# Exploring a minibinder's interface with a DUF6869 protein

A tryptophan in a loop offers a broad aromatic surface on our target, a DUF6869 domain-containing protein from Verrucomicrobiae. Nearby lies a helical patch of alanine and leucine, flanked by charged residues. Every structure and binding outcome here is a computational prediction, and none comes from an assay.

Target sequence: MDLPQPTVEELAASWLSGEDYTMSDGVFDAPEMAWQAILKIMQHALTDKQLALLAAGPLETLLAHHGVEFIDRIEAEAKRSPSFAHLLGGVWRREMDPALWQRVQTARGGKSW

Starting minibinder, 85 residues: MSALRRVLRRLFRRGRPVTLREVVDELEADDAIDDVYVSDRRTSAFVFTRDGAPIRYPLDRAAPGTFRLPGGAWYDPRTDLVVPA

Here is the predicted structure of the unmutated complex.
């Protein structure tokens, strides 16, 4: 008997509670759900710790494995939301292709933190 | 001097191998440190200080060049050791 898959709301709530800071299964298996959970989490007032972990964990992982699929939406969200643009400052390049990385840097608009 | 730099200097003075777990344990015991988080792929360690912004340290060699551990130390994932320069 299989357990139900988490909703976006459940995934975001689990992350906010500190149960799974990486969203590992969501990013790899259901990147659209992980993207929506990141957006849901950003609707909350985050501590510096939560911001750092969100950027370096699920957002960076999403970019590293699915970045081409999401970069248009990342650019749009960074333009719409100064908080999201700031969040991108916590993302390291890792193994992103140069073209993808350049678009991330442009979207954040400032220096990395 | 950062808490990580203090901890590494103390541990390296022992003259025996230093594990990542020992580094994390010593950091968590330091009065200046609120929390330590090592990412699940062991690519980064975050040190959350009471008085400042979190500091992200690289644990793999793919990180940008200025993000090595204090004193030129580095983490060897094959042995789980933190190695002095």

The binder presents three strands and their loops to this site. Each mutant is made from and compared with the reference, the best design so far, which is initially the starting sequence.

## 1. What does I33L/R41D do?

Result: the mutant ranks worse. Both binder positions are in loops, where I33 has no stable target contact and R41 rests against target F28. Aspartate shortens that side chain and reverses its charge, but no reliable binding pose emerges to show which mutation matters.

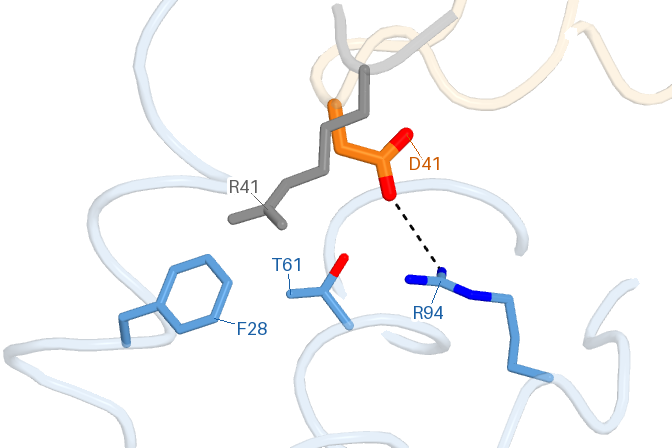
R41D with target F28, T61 and R94, showing the old side chain in gray, the new one in orange and target residues in blue. In every panel, a dashed line is a polar contact in that particular model; the description keeps to bonds found in a majority of the models.

## 2. How does R56P/P58A fare?

Result: predicted affinity is far lower. On the binder's third strand, R56 touches target A56 and W92, forms a salt bridge with E60 and hydrogen-bonds to the G90 backbone. Binder P58 also meets W92. The mutant's pose is uncertain, but proline cannot reproduce arginine's polar contacts and may distort the strand.

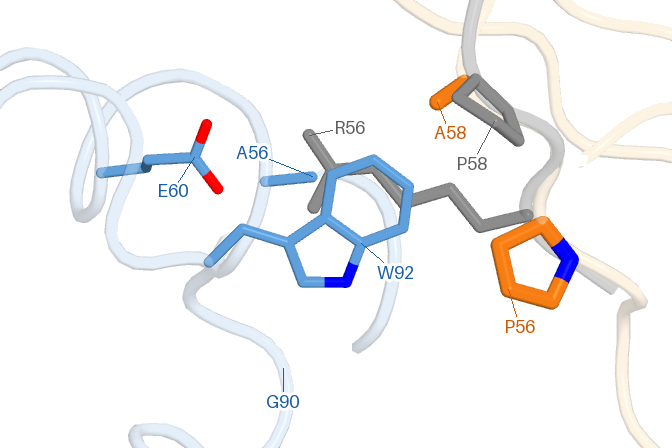
R56P/P58A overlaid on the reference pose, with target A56, E60, G90 and W92.

## 3. What happens with D35K/Y37K?

Result: the pair is predicted to diminish binding sharply. On the binder's first strand, D35 pairs with target K49, while Y37 lies against target Y21 and L53. The mutant cannot be placed confidently. Repulsion from K49 and loss of the aromatic ring are both plausible causes.

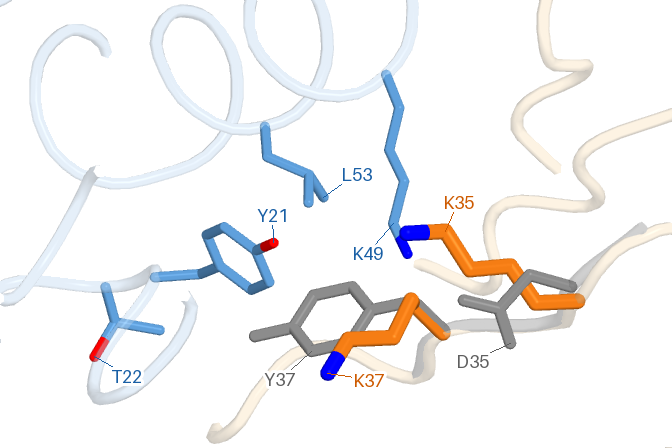
D35K/Y37K overlaid on the reference pose, with target Y21, T22, K49 and L53.

## 4. Where does D40W/F48M rank?

Result: it ranks far worse. Binder loop residue D40 hydrogen-bonds to target T22, and F48, on the second strand, covers target K49 and L53. Tryptophan may crowd the loop, and flexible methionine may fit less well than a flat ring, though there is no dependable pose to check.

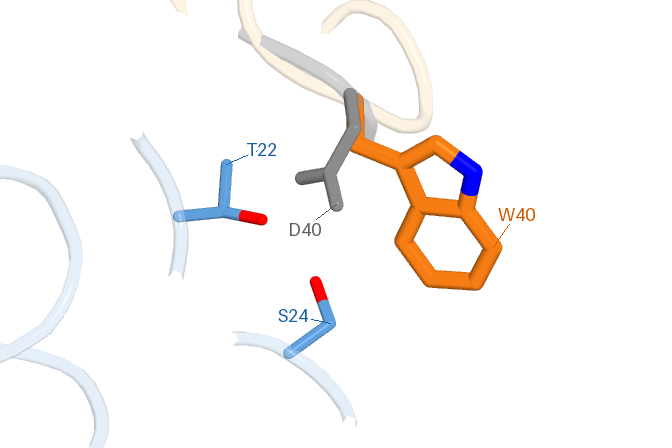
D40W overlaid on the reference pose, with target T22 and S24.

## 5. What is the effect of R41I/R56W?

Result: predicted affinity is much lower. The binder gives up the arginines facing target F28 and W92, and its placement becomes unclear. Hydrophobic replacements could suit those rings in principle, but tryptophan cannot keep the salt bridge to target E60, which may contribute to the loss.

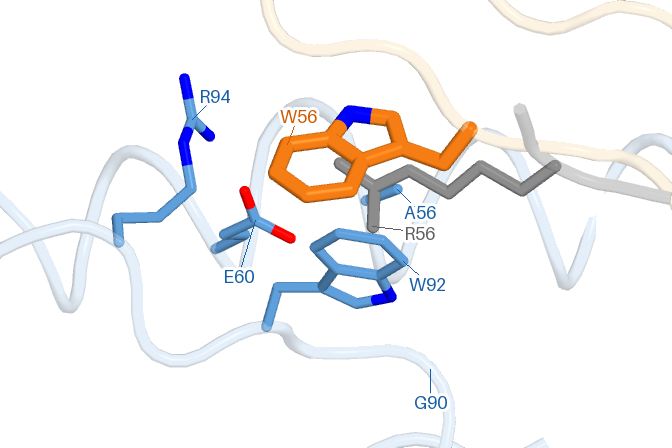
R56W with target A56, E60, G90, W92 and R94.

## 6. How does D35G/D40T compare?

Result: it ranks worse than the reference. Glycine removes the binder carboxylate that pairs with target K49, and threonine replaces the one beside target T22. The new contacts are unresolved, so the loss of either negative charge could be responsible.

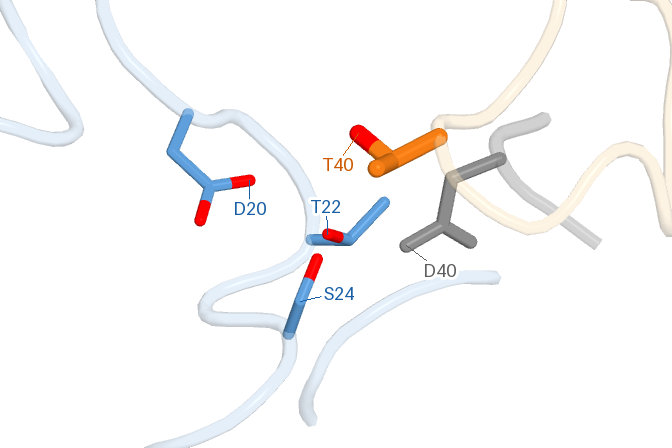
D40T with target D20, T22 and S24.

## 7. What about D35Y/D40T?

Result: this combination ranks far worse. Again the salt bridge to target K49 cannot form, and no clear pose appears. Only binder position 35 differs from the previous mutant, suggesting that bulky tyrosine is less welcome there than glycine, at least alongside D40T.

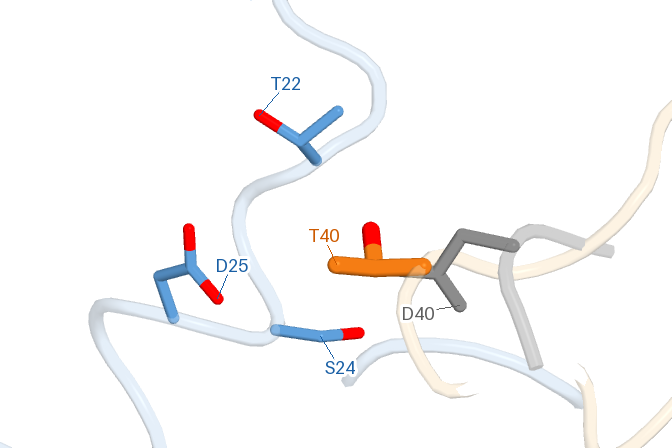
D40T with target T22, S24 and D25.

## 8. What does F48L/A63S do?

Result: it is predicted to diminish binding greatly. Binder A63, in a loop, only grazes target W92 and R94, whereas F48 sits against target K49 and L53. Leucine may cover that patch less fully, but an uncertain pose and a second mutation leave the cause open.

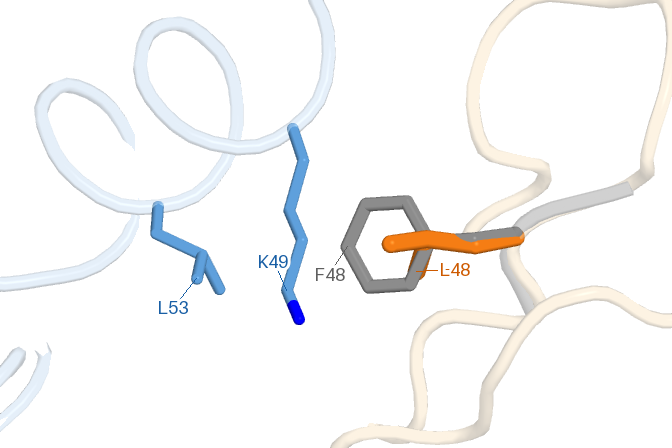
F48L overlaid on the reference pose, with target K49 and L53.

## 9. How does D35E/F48W fare?

Result: predicted affinity is lower. Both original binder residues contact target K49, and both replacements keep their chemical class while growing larger. The mutant has no trustworthy pose, but the outcome hints that size matters here as well as charge and aromaticity.

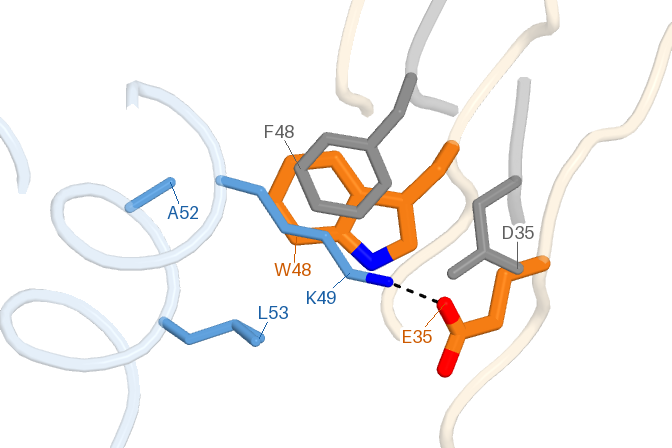
D35E/F48W with target K49, A52 and L53.

## 10. What happens with T43M/P58V?

Result: the mutant ranks much worse. Binder loop residue T43 just brushes target R94, while P58 leans on target W92. Proline rings often sit well against aromatic faces, and valine may lose that fit, although the new geometry is too uncertain to tell.

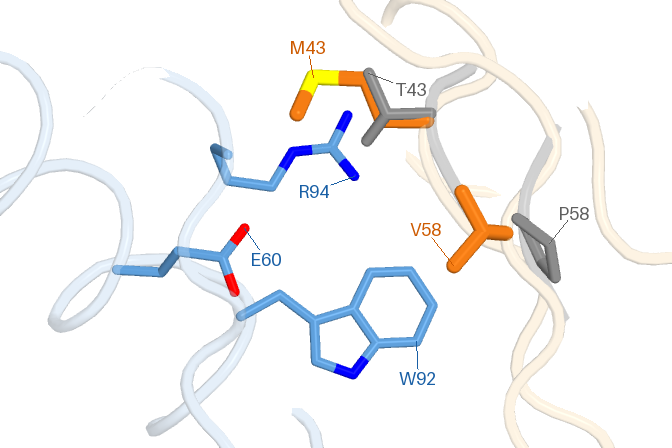
T43M/P58V overlaid on the reference pose, with target E60, W92 and R94.

## 11. Where does F48Y/P54R rank?

Result: it ranks far worse than the reference. Binder P54, on the third strand, lightly touches target D48 and A52. Arginine there could be repelled by nearby target K49, while F48Y adds a polar hydroxyl near hydrophobic target L53. Without a reliable pose, both explanations are tentative.

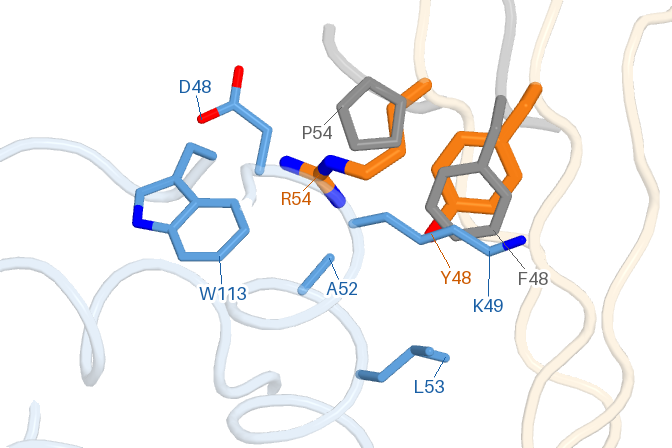
F48Y/P54R with target D48, K49, A52, L53 and W113.

## 12. What is the effect of R41G/F46L?

Result: the pair is predicted to boost binding, and both mutations enter the new reference. Binder G41 gives up the contact with target F28. On the second strand, F46 reaches target A52, L53 and A56, whereas L46 keeps only A52 in this model.

Elsewhere, binder D34 gains a salt bridge with target K49, binder D35 nestles against that lysine, and binder Y37 reaches target T22. Binder D40 leaves T22. The smaller side chains may let the interface settle differently, but neither mutation can be credited alone.

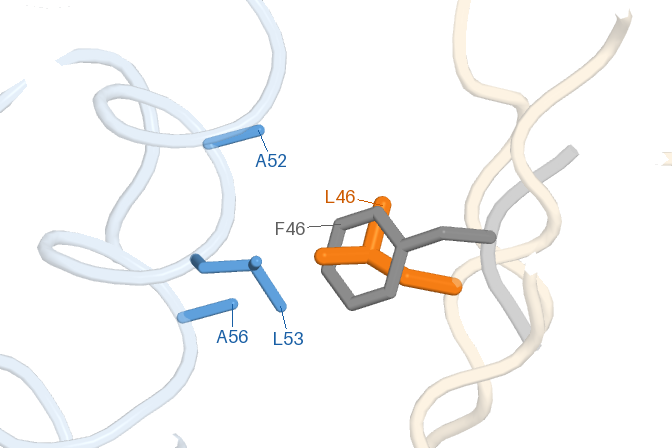
F46L with target A52, L53 and A56.

## 13. How does D40N/D60E compare?

Result: predicted affinity is far lower. In the current reference, binder D40 hydrogen-bonds to target T61 and H65 and forms a salt bridge with R94. Binder loop residue D60, the original partner of R94, now has no persistent contact. The mutant's pose is unresolved, but losing the charge at position 40 is a plausible cause.

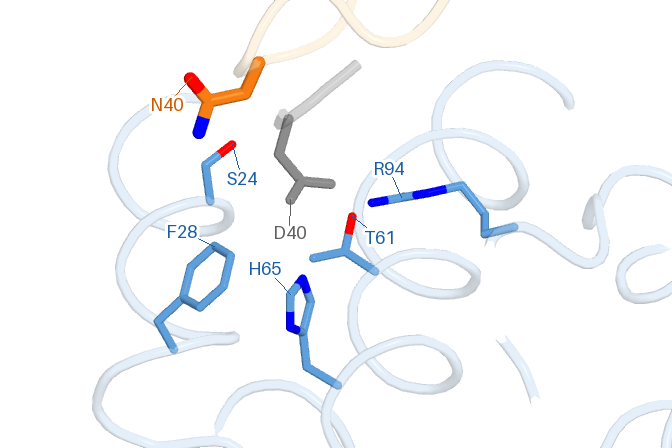
D40N with target S24, F28, T61, H65 and R94.

## 14. What about Y57L/D60E?

Result: it ranks much worse. Binder Y57, on the third strand, only skims target W92, and binder D60 has no steady partner. These contacts do not explain the drop, and the mutant lacks a clear pose. D60E appears in the previous mutant too, so it cannot be assumed harmless.

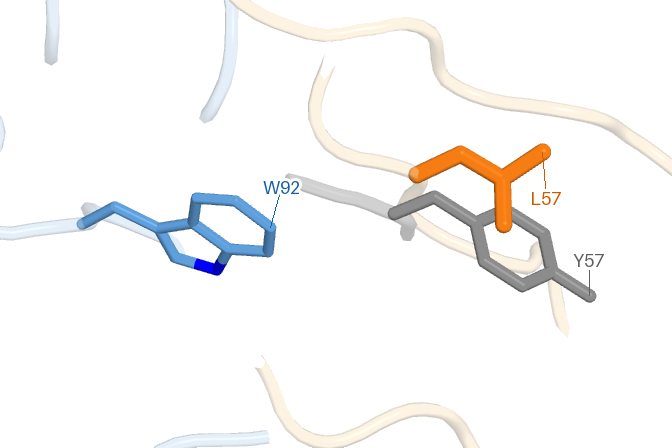
Y57L with target W92.

## 15. What does P54F/I55V do?

Result: predicted affinity is far higher, and this mutant becomes the reference. Where binder P54 scarcely reaches target A52, F54 lies against both A52 and W113. Its strand neighbor at position 55 makes no lasting target contact before or after.

New hydrogen bonds link binder D35 to target Y21 and binder Y37 to target T22, and a backbone hydrogen bond joins binder D40 and target R94. The phenyl ring probably extends the hydrophobic interface, and removing proline may help the strand, though I55V could also contribute.

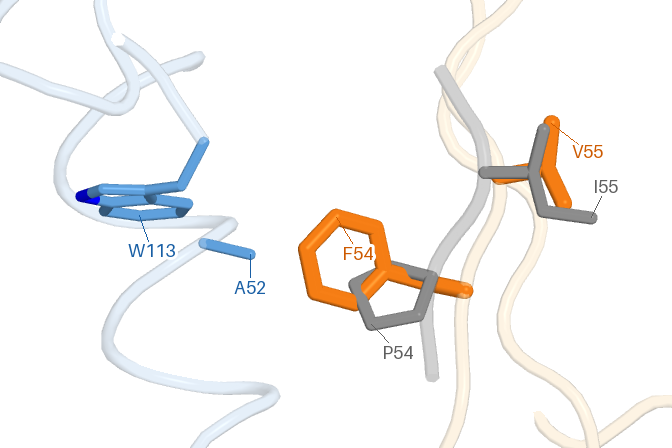
P54F/I55V with target A52 and W113.

## 16. How does G41D/P64D fare?

Result: these mutations are predicted to diminish binding sharply, so neither is kept. Binder D41 gains a salt bridge with target R94 where glycine has no contact, and loop position 64 stays unengaged. However, binder D35 and Y37 lose their hydrogen bonds to target Y21 and T22, and Y37 leaves target G57. The new charge pair may pull the interface out of alignment, or P64D may unsettle its loop.

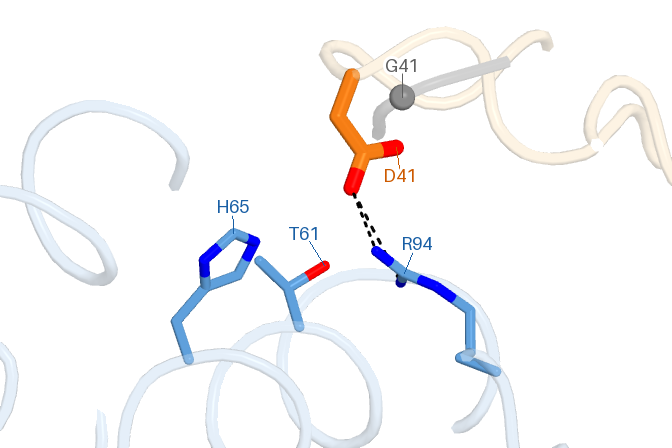
G41D with target T61, H65 and R94.

## What does this target want from a binder?

The best design overall is mutant 15, carrying R41G/F46L/P54F/I55V. It ranks far better than the start, and its interface is predicted with confidence.

Final sequence: MSALRRVLRRLFRRGRPVTLREVVDELEADDAIDDVYVSDGRTSALVFTRDGAFVRYPLDRAAPGTFRLPGGAWYDPRTDLVVPA

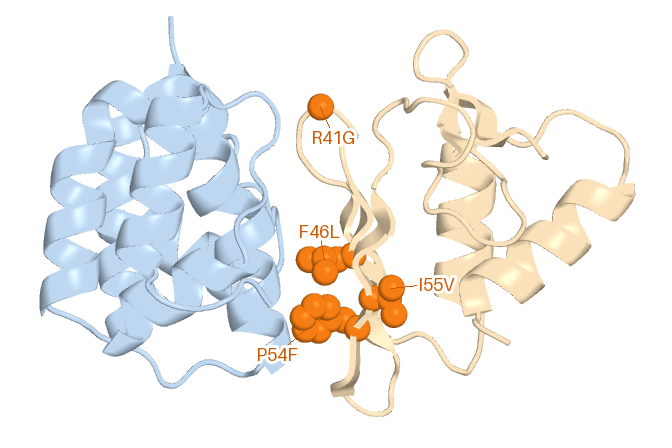
The final complex, with the target in pale blue, the binder in pale orange and side chains that differ from the start as orange spheres.

The predictions favor hydrophobic coverage of the target's helical patch around A52 and L53. The binder supplies aromatic Y37 and F48, a smaller L46 that touches both residues in the final model, and F54 extending to target W113. Around target W92 they favor binder S44, P58 and R56, with the arginine also engaging target E60 and the G90 backbone.

Acidic binder residues complete the predicted interface: D34 and D35 face target K49, and D40 faces target R94 and H65, with a glycine beside it at 41.

The predictions disfavor mutants that replace binder D35, Y37, D40, F48, R56 or P58, or that introduce D41 or E60. Even conservative swaps appear among them. Because the mutations come in pairs, these warnings are strongest where they recur, at positions 35, 40, 48, 56 and 58.